# Minibinder mutations against a flavin reductase like protein

The target is a flavin reductase like domain-containing protein from an unclassified alphaproteobacterium. Its site is a patch of strands and adjoining loops, where hydrophobic side chains lie among histidines and charged groups. All structures and binding outcomes here come from computational prediction, not from measurement.

Target sequence: MNITEEHFRKTLGLFPTGVTVVTARQEKGKDIGITISSFTSLSLNPPQILFCLSKHSKTMPAFKTLQYFAVNILNENQSHLSDGFAKHVPLEWETVKTHRHLRTGCLLISDALGYVICEKGAMYDGGDHFIILGKVIDLVATDHNLPLVRQRGQYLTTQPIFIDLEEVKVCQKI

Starting binder, a helical miniprotein of 68 residues: GSEELIERLKETIEYLAENSDDKELAQNAINGLEEIEEHFANGGKDPGETFLLVWRVKSVIEWVEENK

Predicted structure:
Amino acid sequence: MNITEEHFRKTLGLFPTGVTVVTARQEKGKDIGITISSFTSLSLNPPQILFCLSKHSKTMPAFKTLQYFAVNILNENQSHLSDGFAKHVPLEWETVKTHRHLRTGCLLISDALGYVICEKGAMYDGGDHFIILGKVIDLVATDHNLPLVRQRGQYLTTQPIFIDLEEVKVCQKI
Amino acid sequence: GSEELIERLKETIEYLAENSDDKELAQNAINGLEEIEEHFANGGKDPGETFLLVWRVKSVIEWVEENK
Repeated sequence: MNITEEHFRKTLGLFPTGVTVVTARQEKGKDIGITISSFTSLSLNPPQILFCLSKHSKTMPAFKTLQYFAVNILNENQSHLSDGFAKHVPLEWETVKTHRHLRTGCLLISDALGYVICEKGAMYDGGDHFIILGKVIDLVATDHNLPLVRQRGQYLTTQPIFIDLEEVKVCQKI
Repeated sequence: GSEELIERLKETIEYLAENSDDKELAQNAINGLEEIEEHFANGGKDPGETFLLVWRVKSVIEWVEENK
């Protein structure tokens, strides 16, 4: 069986994901950021997450040596940041409002939906990507804004699913 | 209140200056103090900024207290 890149992307793109930017400070004080949609929870005890990073990413050398990283969960109004950090071309950080996580020095993108601060854990070989673990050492959720979602190559957000009870009653009558 | 949090951060900074070789952590805490003092001097506008700033400040205070 030959799985083409096009078929792979089309099929996997059906599965909607949130969008994150993973940020960190290198040892020389230079900040990095990379758009990541492969973020997921791994464990509650101990609290852990993972994500997958291309072995060819310009940020890979930093991830081999950094101690801490932050996962910035993007909101519905932050698709420009997703595009900017996905192209592996540095955004001008002067145009991005940021803060510092004081314990770790990790860069935080303002107005994110939430933040997960990690100590970098193991890196596992996944073929053309590494699986990178993060031990969660701090986190916060904000109580506003809807998430940025990626599906079928498009940016979306979410809304609750509502069932109209009057329509359900009509459909139940034959 | 904000006054209690600011006082705790000042104590944390003093502790780091006396007991820690981690210059970057100490400088981050100092920068955080400047940020929280300026934020409330300007009236503490924007509840979302207040919430995040309080979280960032509490995080360093609590970590230092746990590691004394």

Each design mutates the template, meaning the best binder so far, and is compared with it. The starting binder is the first template, and it meets the target mainly through helix 3, with help from helix 2. Apart from R25, all target residues discussed are numbered 97 or higher.

## 1. E49Q+S59V

On helix 3, E49 forms a salt bridge with target K97 and a hydrogen bond with H99, while sitting near the like-charged D111. S59 hydrogen bonds to target D138.

This design is expected to be a much weaker binder. Q49 finds no lasting partner, V59 rests against H101 and R103, and binder W55 loses touch with L139. Valine has no hydroxyl to offer D138, which may matter, but the two mutations cannot be judged separately.

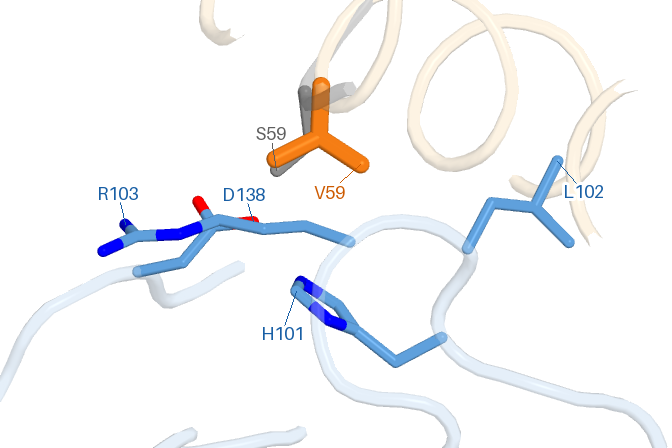
S59V near target H101, R103 and D138, with the old side chain gray, the new one orange and target residues blue. Each close-up shows one of several predicted models, with close polar atoms joined by dashes; the text counts only contacts that most of the models share.

## 2. L52F+R56E

Both positions are on helix 3. L52 lies against target Y115, while R56 contacts H99, L102 and L108 and hydrogen bonds to the R100 backbone.

The predicted effect is strongly negative. F52 spreads across H99, L108 and Y115. E56 touches H101 and L102, bonding to the L102 backbone instead. The added aromatic contact evidently does not make this pair favorable.

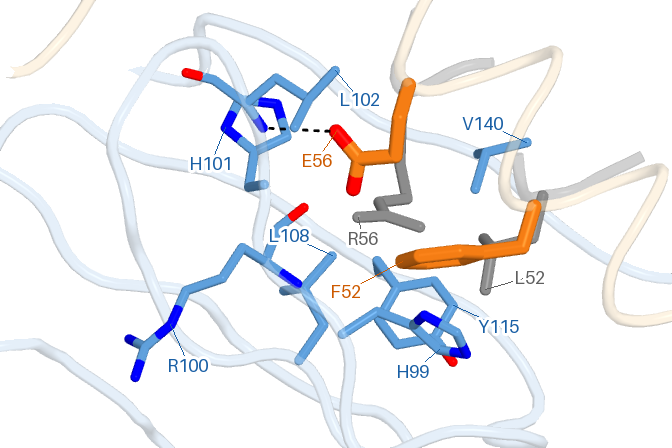
L52F and R56E among target H99, H101, L102, L108 and Y115.

## 3. E49D+R56K

These mutations keep both charges but shorten the side chains that reach target K97 and H99 (E49) and H99, R100, L102 and L108 (R56).

By the score, the design is far inferior. D49 preserves the salt bridge and hydrogen bond, and K56 retains arginine's partners except L108. Such modest contact changes do not readily explain so large a drop.

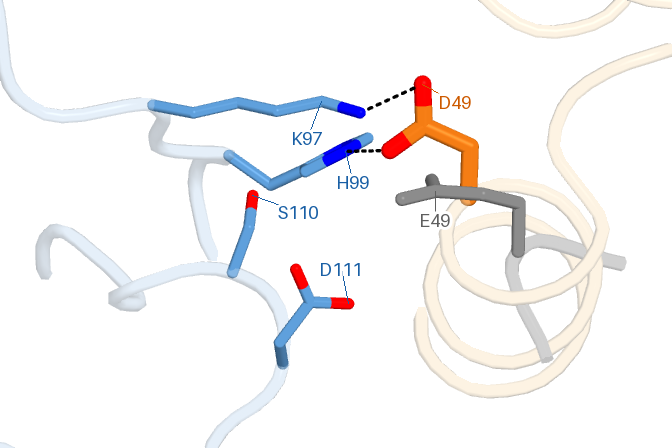
E49D beside target K97, H99 and D111.

## 4. L25F+R56F

Phenylalanine replaces both L25, which leans on target R103 from helix 2, and R56, with its bond to the R100 backbone.

The pair is predicted to destabilize the complex severely, and no reliable binding arrangement emerges. Either rigid ring might fit poorly, and F56 cannot make a side-chain hydrogen bond.

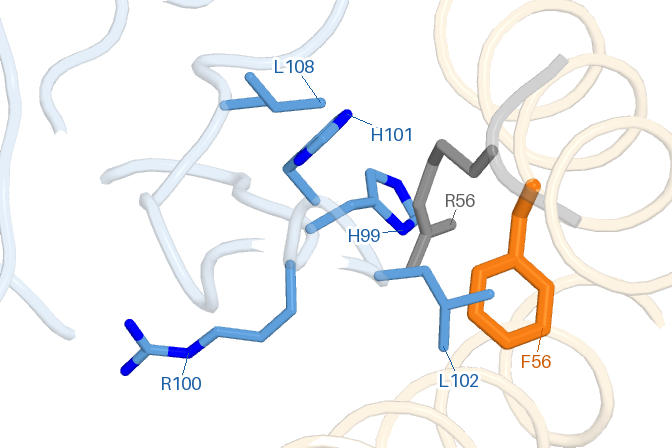
R56F with target H99, R100, L102 and L108.

## 5. R56E

The charge reversal now comes alone, replacing the arginine that spans target H99, R100, L102 and L108.

A much weaker binder is expected. E56 contacts H101, L102 and L108 and bonds to the L102 backbone, but gives up H99 and R100. This mutation is therefore enough for a large predicted loss without L52F, perhaps because glutamate places its carboxylate poorly for H99.

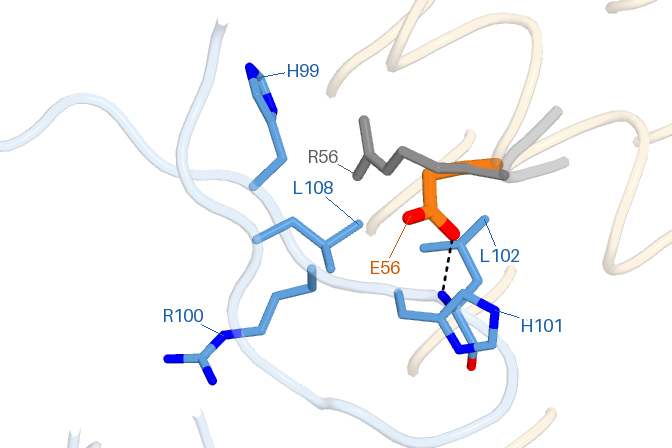
R56E among target H99, R100, H101, L102 and L108.

## 6. R56D

Aspartate, one carbon shorter than glutamate, replaces the same arginine and its contacts with target H99, R100, L102 and L108.

The predicted effect is positive, and this design becomes the template. D56 hydrogen bonds to both H99 and the L102 backbone, nestling against H99, H101 and L102. Nearby, binder D46 takes over the K97 salt bridge from E49, and L52 reaches S110. Since glutamate carries the same charge, the gain probably comes from geometry: the shorter side chain satisfies two hydrogen bond partners at once.

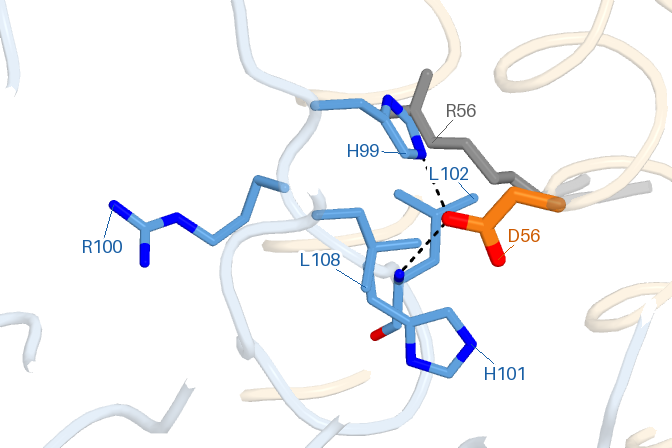
R56D among target H99, R100, H101, L102 and L108.

## 7. G48H+F51Y+L53N+W55T

Four helix 3 residues change. G48 and L53 only graze target D111 and H99, respectively. F51 covers V140 and T142, and W55 lies against H101, I117, D138, L139 and V140.

The design is far inferior by the score, and the binder cannot be placed with confidence. Threonine could hardly fill the space of the tryptophan ring, making W55T a plausible cause, though not an isolated one.

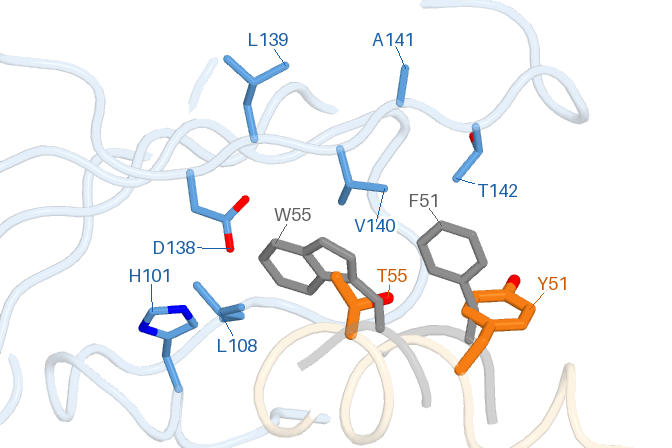
W55T and F51Y, laid onto the template's pose, near target H101, D138, L139, V140 and T142.

## 8. D46K+D56H

D46, in the loop before helix 3, pairs with target K97 and lies near D111. D56 holds H99 and the L102 backbone.

Strong destabilization is predicted, with no dependable model of the complex. Lysine would face a like charge at K97, and histidine is unlikely to reproduce aspartate's two bonds. Either could be responsible.

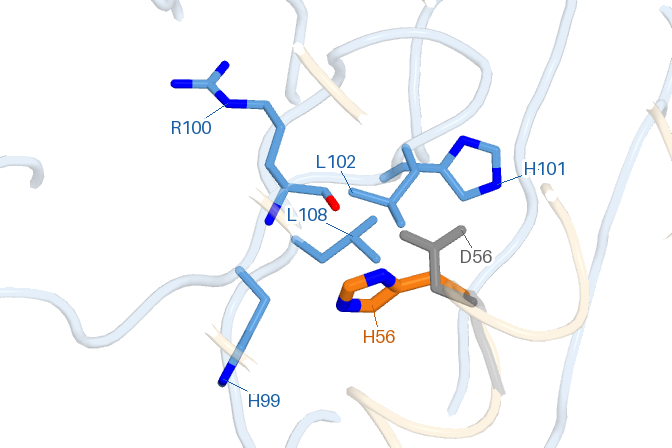
D56H with target H99, H101 and L102.

## 9. E35Y+D56E

E35 on helix 2 only brushes target H99, whereas D56 hydrogen bonds to it and to the L102 backbone.

The result is expected to bind much more weakly. Y35 settles against H99. E56 still touches H99, H101 and L102 but makes neither hydrogen bond. This fits the idea that glutamate is too long here, although tyrosine may share the blame.

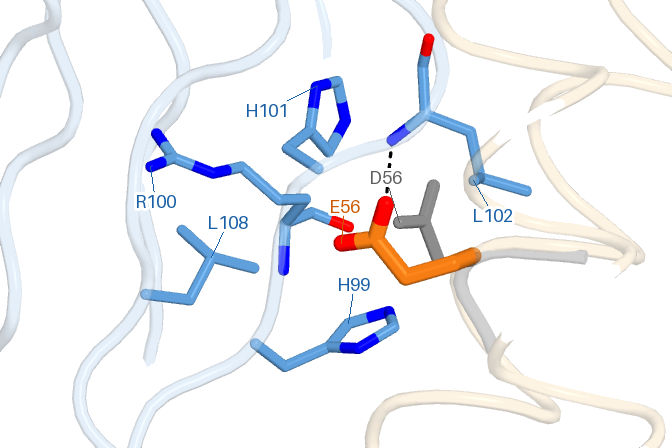
D56E beside target H99, H101 and L102.

## 10. L52A

In this template, L52 contacts target H99, L108, S110 and Y115. Alanine trims it to a methyl group.

The predicted effect is sharply negative, and the binder's position becomes uncertain. Leucine probably supplies hydrophobic bulk against the target strands that a methyl cannot match.

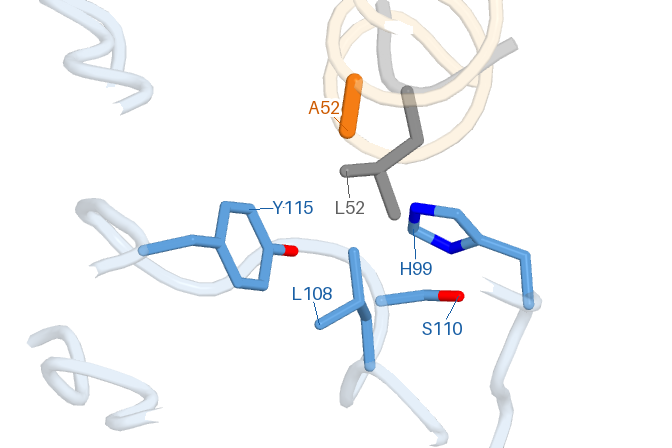
L52A with target H99, L108, S110 and Y115.

## 11. E49Q+F51Q

E49 has had no stable target partner since R56D, and F51 lies on target V140 and T142. Both become glutamine.

Together they are predicted to stabilize the complex, giving a new template. Q49 touches K97 and hydrogen bonds to S110. Q51 keeps T142 and bonds to the D143 backbone. Binder E24 also regains a starting salt bridge with target R25, and E35 meets H99. Neutral amides seem suited to this polar edge of the site, but neither mutation can take the credit alone.

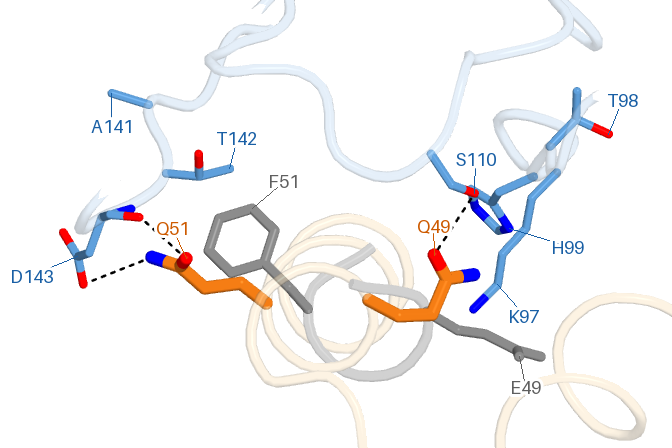
E49Q and F51Q near target K97, S110, T142 and D143.

## 12. L52V

L52, now touching target H99 and Y115, becomes the smaller, branched valine.

The design is about level by the score, so the template stays. V52 keeps both contacts, although binder Q49 loses K97 and S110. Valine apparently provides enough hydrophobic surface here.

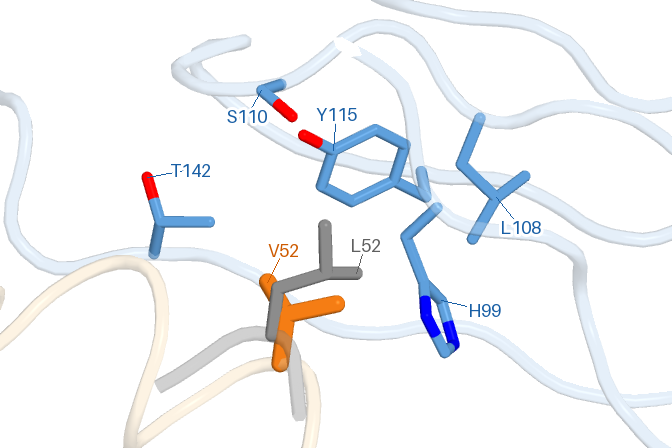
L52V beside target H99 and Y115.

## 13. L9F+N31D+L52V+V60F

L9 on helix 1 and N31 on helix 2 have no consistent target contacts. L52 touches target H99 and Y115, and V60 on helix 3 touches L102.

This combination is expected to be a stronger binder and becomes the template. F9 reaches L102, and F60 covers L102 and R103, while binder N28 loses its hold on L102. V52 retains Y115, and D31 stays clear of the target. Two rings gathering around the target leucine offer a plausible explanation, especially as L52V alone changed little, but the individual contributions are unresolved.

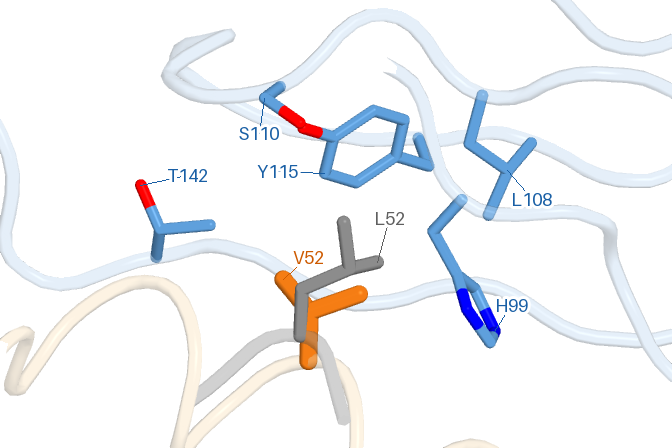
L52V with target H99, L108 and Y115.

## 14. V52L+D56R

Two starting residues return, replacing V52 on target Y115 and D56 with its bonds to H99 and the L102 backbone.

The predicted effect is heavily negative. L52 touches H99 and Y115. R56 contacts H101 and L102 and bonds to the R100 backbone. Because leucine and valine performed alike earlier, losing aspartate's two bonds is the likelier cause.

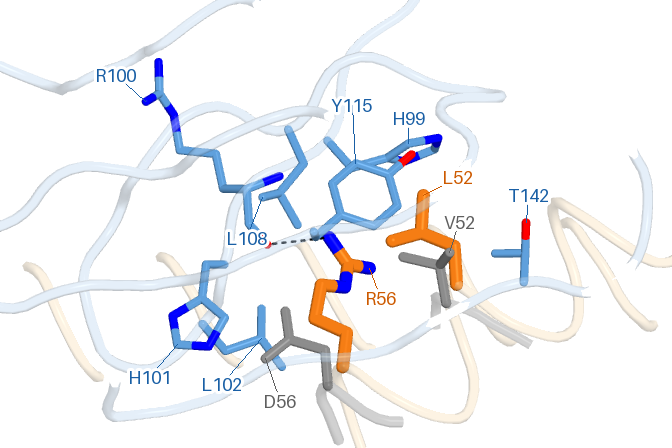
V52L and D56R near target H99, R100, H101, L102 and Y115.

## 15. D56R+F60V

Arginine again replaces the doubly hydrogen-bonded D56, while valine replaces F60, which covers target L102 and R103.

This design is much inferior by the score. R56 resumes its starting contacts, and V60 touches both L102 and R103. Binder N28 returns to L102, but F9 leaves it, and E35 and Q51 also lose contacts. D56R is common to this drop and the previous one, which points to position 56 without clearing F60V.

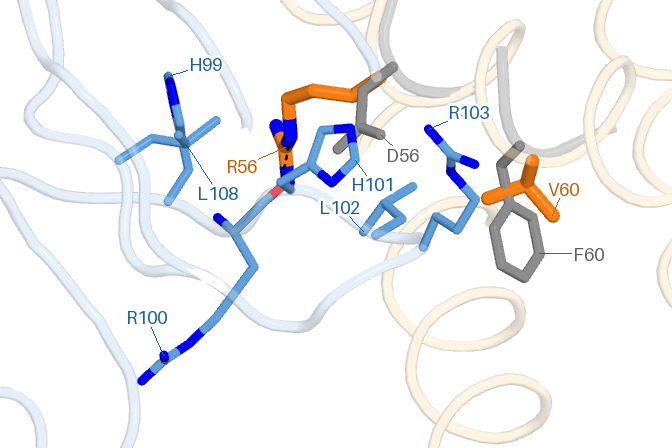
D56R and F60V near target H99, R100, L102, R103 and L108.

## 16. V52L

Leucine alone replaces V52, whose target partner is Y115.

Predicted binding is essentially unchanged, and the template keeps valine. L52 adds H99, and binder N28 and Q49 regain contacts, while the Q51 bond to the A141 backbone and the W55 bond to D138 disappear. The even result suggests that D56R drove the loss in design 14.

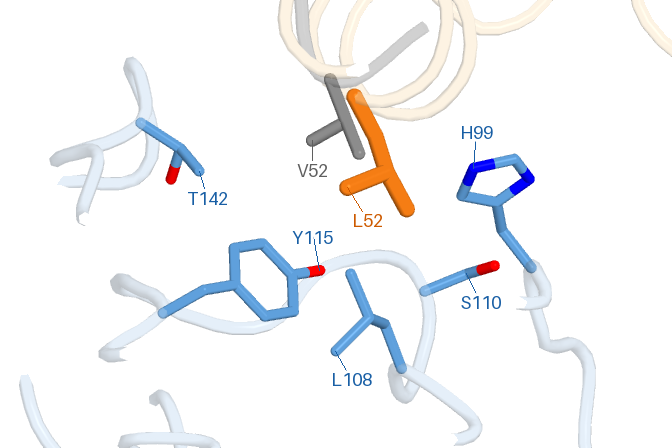
V52L beside target H99 and Y115.

## 17. Q51Y+V52A

Q51 hydrogen bonds to the backbones of target A141 and D143 and touches T142. V52 rests on Y115.

A weaker binder is expected, though the drop is less severe than the earlier ones. Y51 contacts V140 and T142 and keeps the A141 bond, but not the D143 bond. A52 still reaches Y115. Both the missing bond and the reduced bulk at position 52 could contribute.

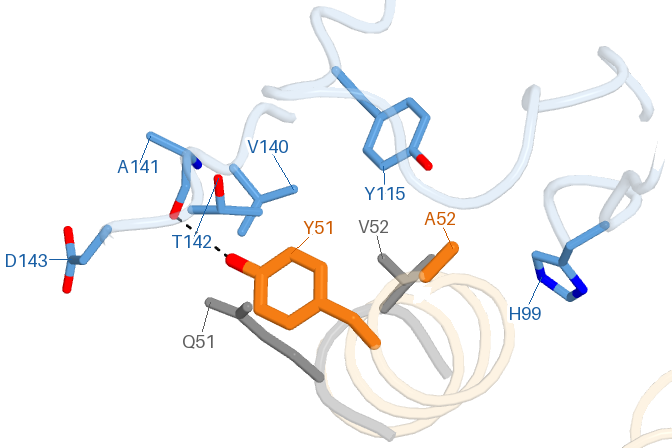
Q51Y and V52A near target Y115, V140, A141, T142 and D143.

## 18. F9N+E24D+E35R+W55I

F9 touches target L102, E24 pairs with target R25, and E35 hydrogen bonds to H99. W55 lies among H101, L108, I117 and D138 through V140, bonding to D138 and the L139 backbone.

These mutations are predicted to destabilize the complex greatly, leaving no trustworthy pose. Isoleucine lacks tryptophan's broad ring and its NH donor, but the other three mutations also alter interface residues and may contribute.

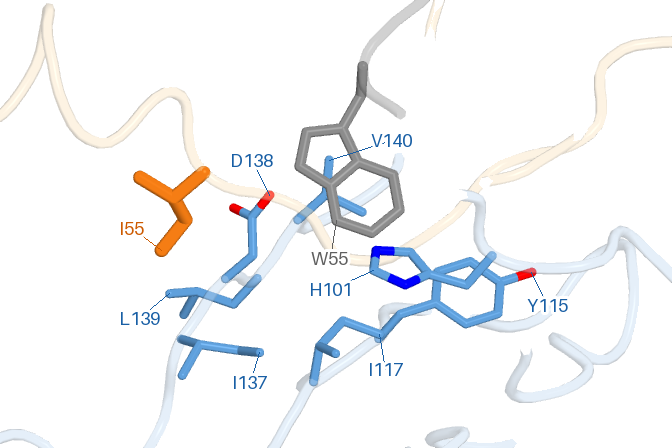
W55I, laid onto the template's pose, near target H101, I117, D138, L139 and V140.

## The resulting binder

Design 13 is the best overall, carrying L9F+N31D+E49Q+F51Q+L52V+R56D+V60F relative to the start. It is expected to be a much stronger binder than the starting sequence, and its interface is modelled with confidence.

Final sequence: GSEELIERFKETIEYLAENSDDKELAQNAIDGLEEIEEHFANGGKDPGQTQVLVWDVKSFIEWVEENK

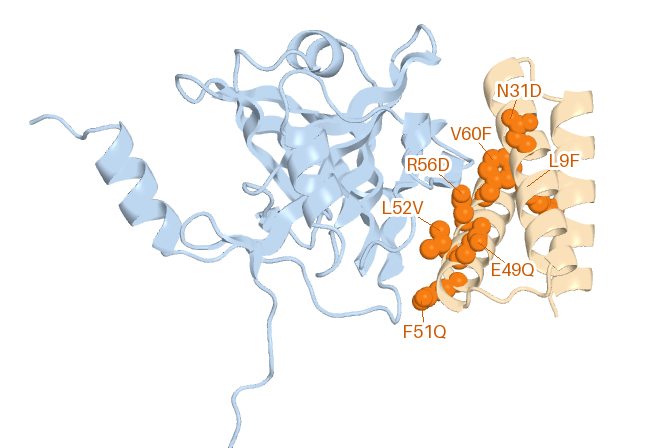
The final complex, with the target pale blue, the binder pale orange and side chains that differ from the start shown as orange spheres.

## What the target wants

The predictions favor a binder whose helix 3 carries the interface. The clearest preference is for aspartate at binder position 56, where it bonds to target H99 and the L102 backbone. Beside it, W55 covers the patch around target L108, I117 and V140, although it was only ever replaced in combination with other mutations. Position 52 suits a medium hydrophobic side chain, leucine or valine, against target Y115.

Around this center, the favored binder has glutamines at 49 and 51, facing target K97 and the backbone of A141 and D143, and phenylalanines at 9 and 60 around target L102. These preferences rest on grouped mutations. It also retains S59 against target D138, L25 and W63 against R103, and the acidic E24, E35 and D46 against target R25, H99 and K97, respectively.

The predictions argue against glutamate or arginine in place of D56, alanine at 52 and, less directly, smaller residues at 55. At this site, a well-placed hydrogen bond appears to count for more than charge alone or additional contact.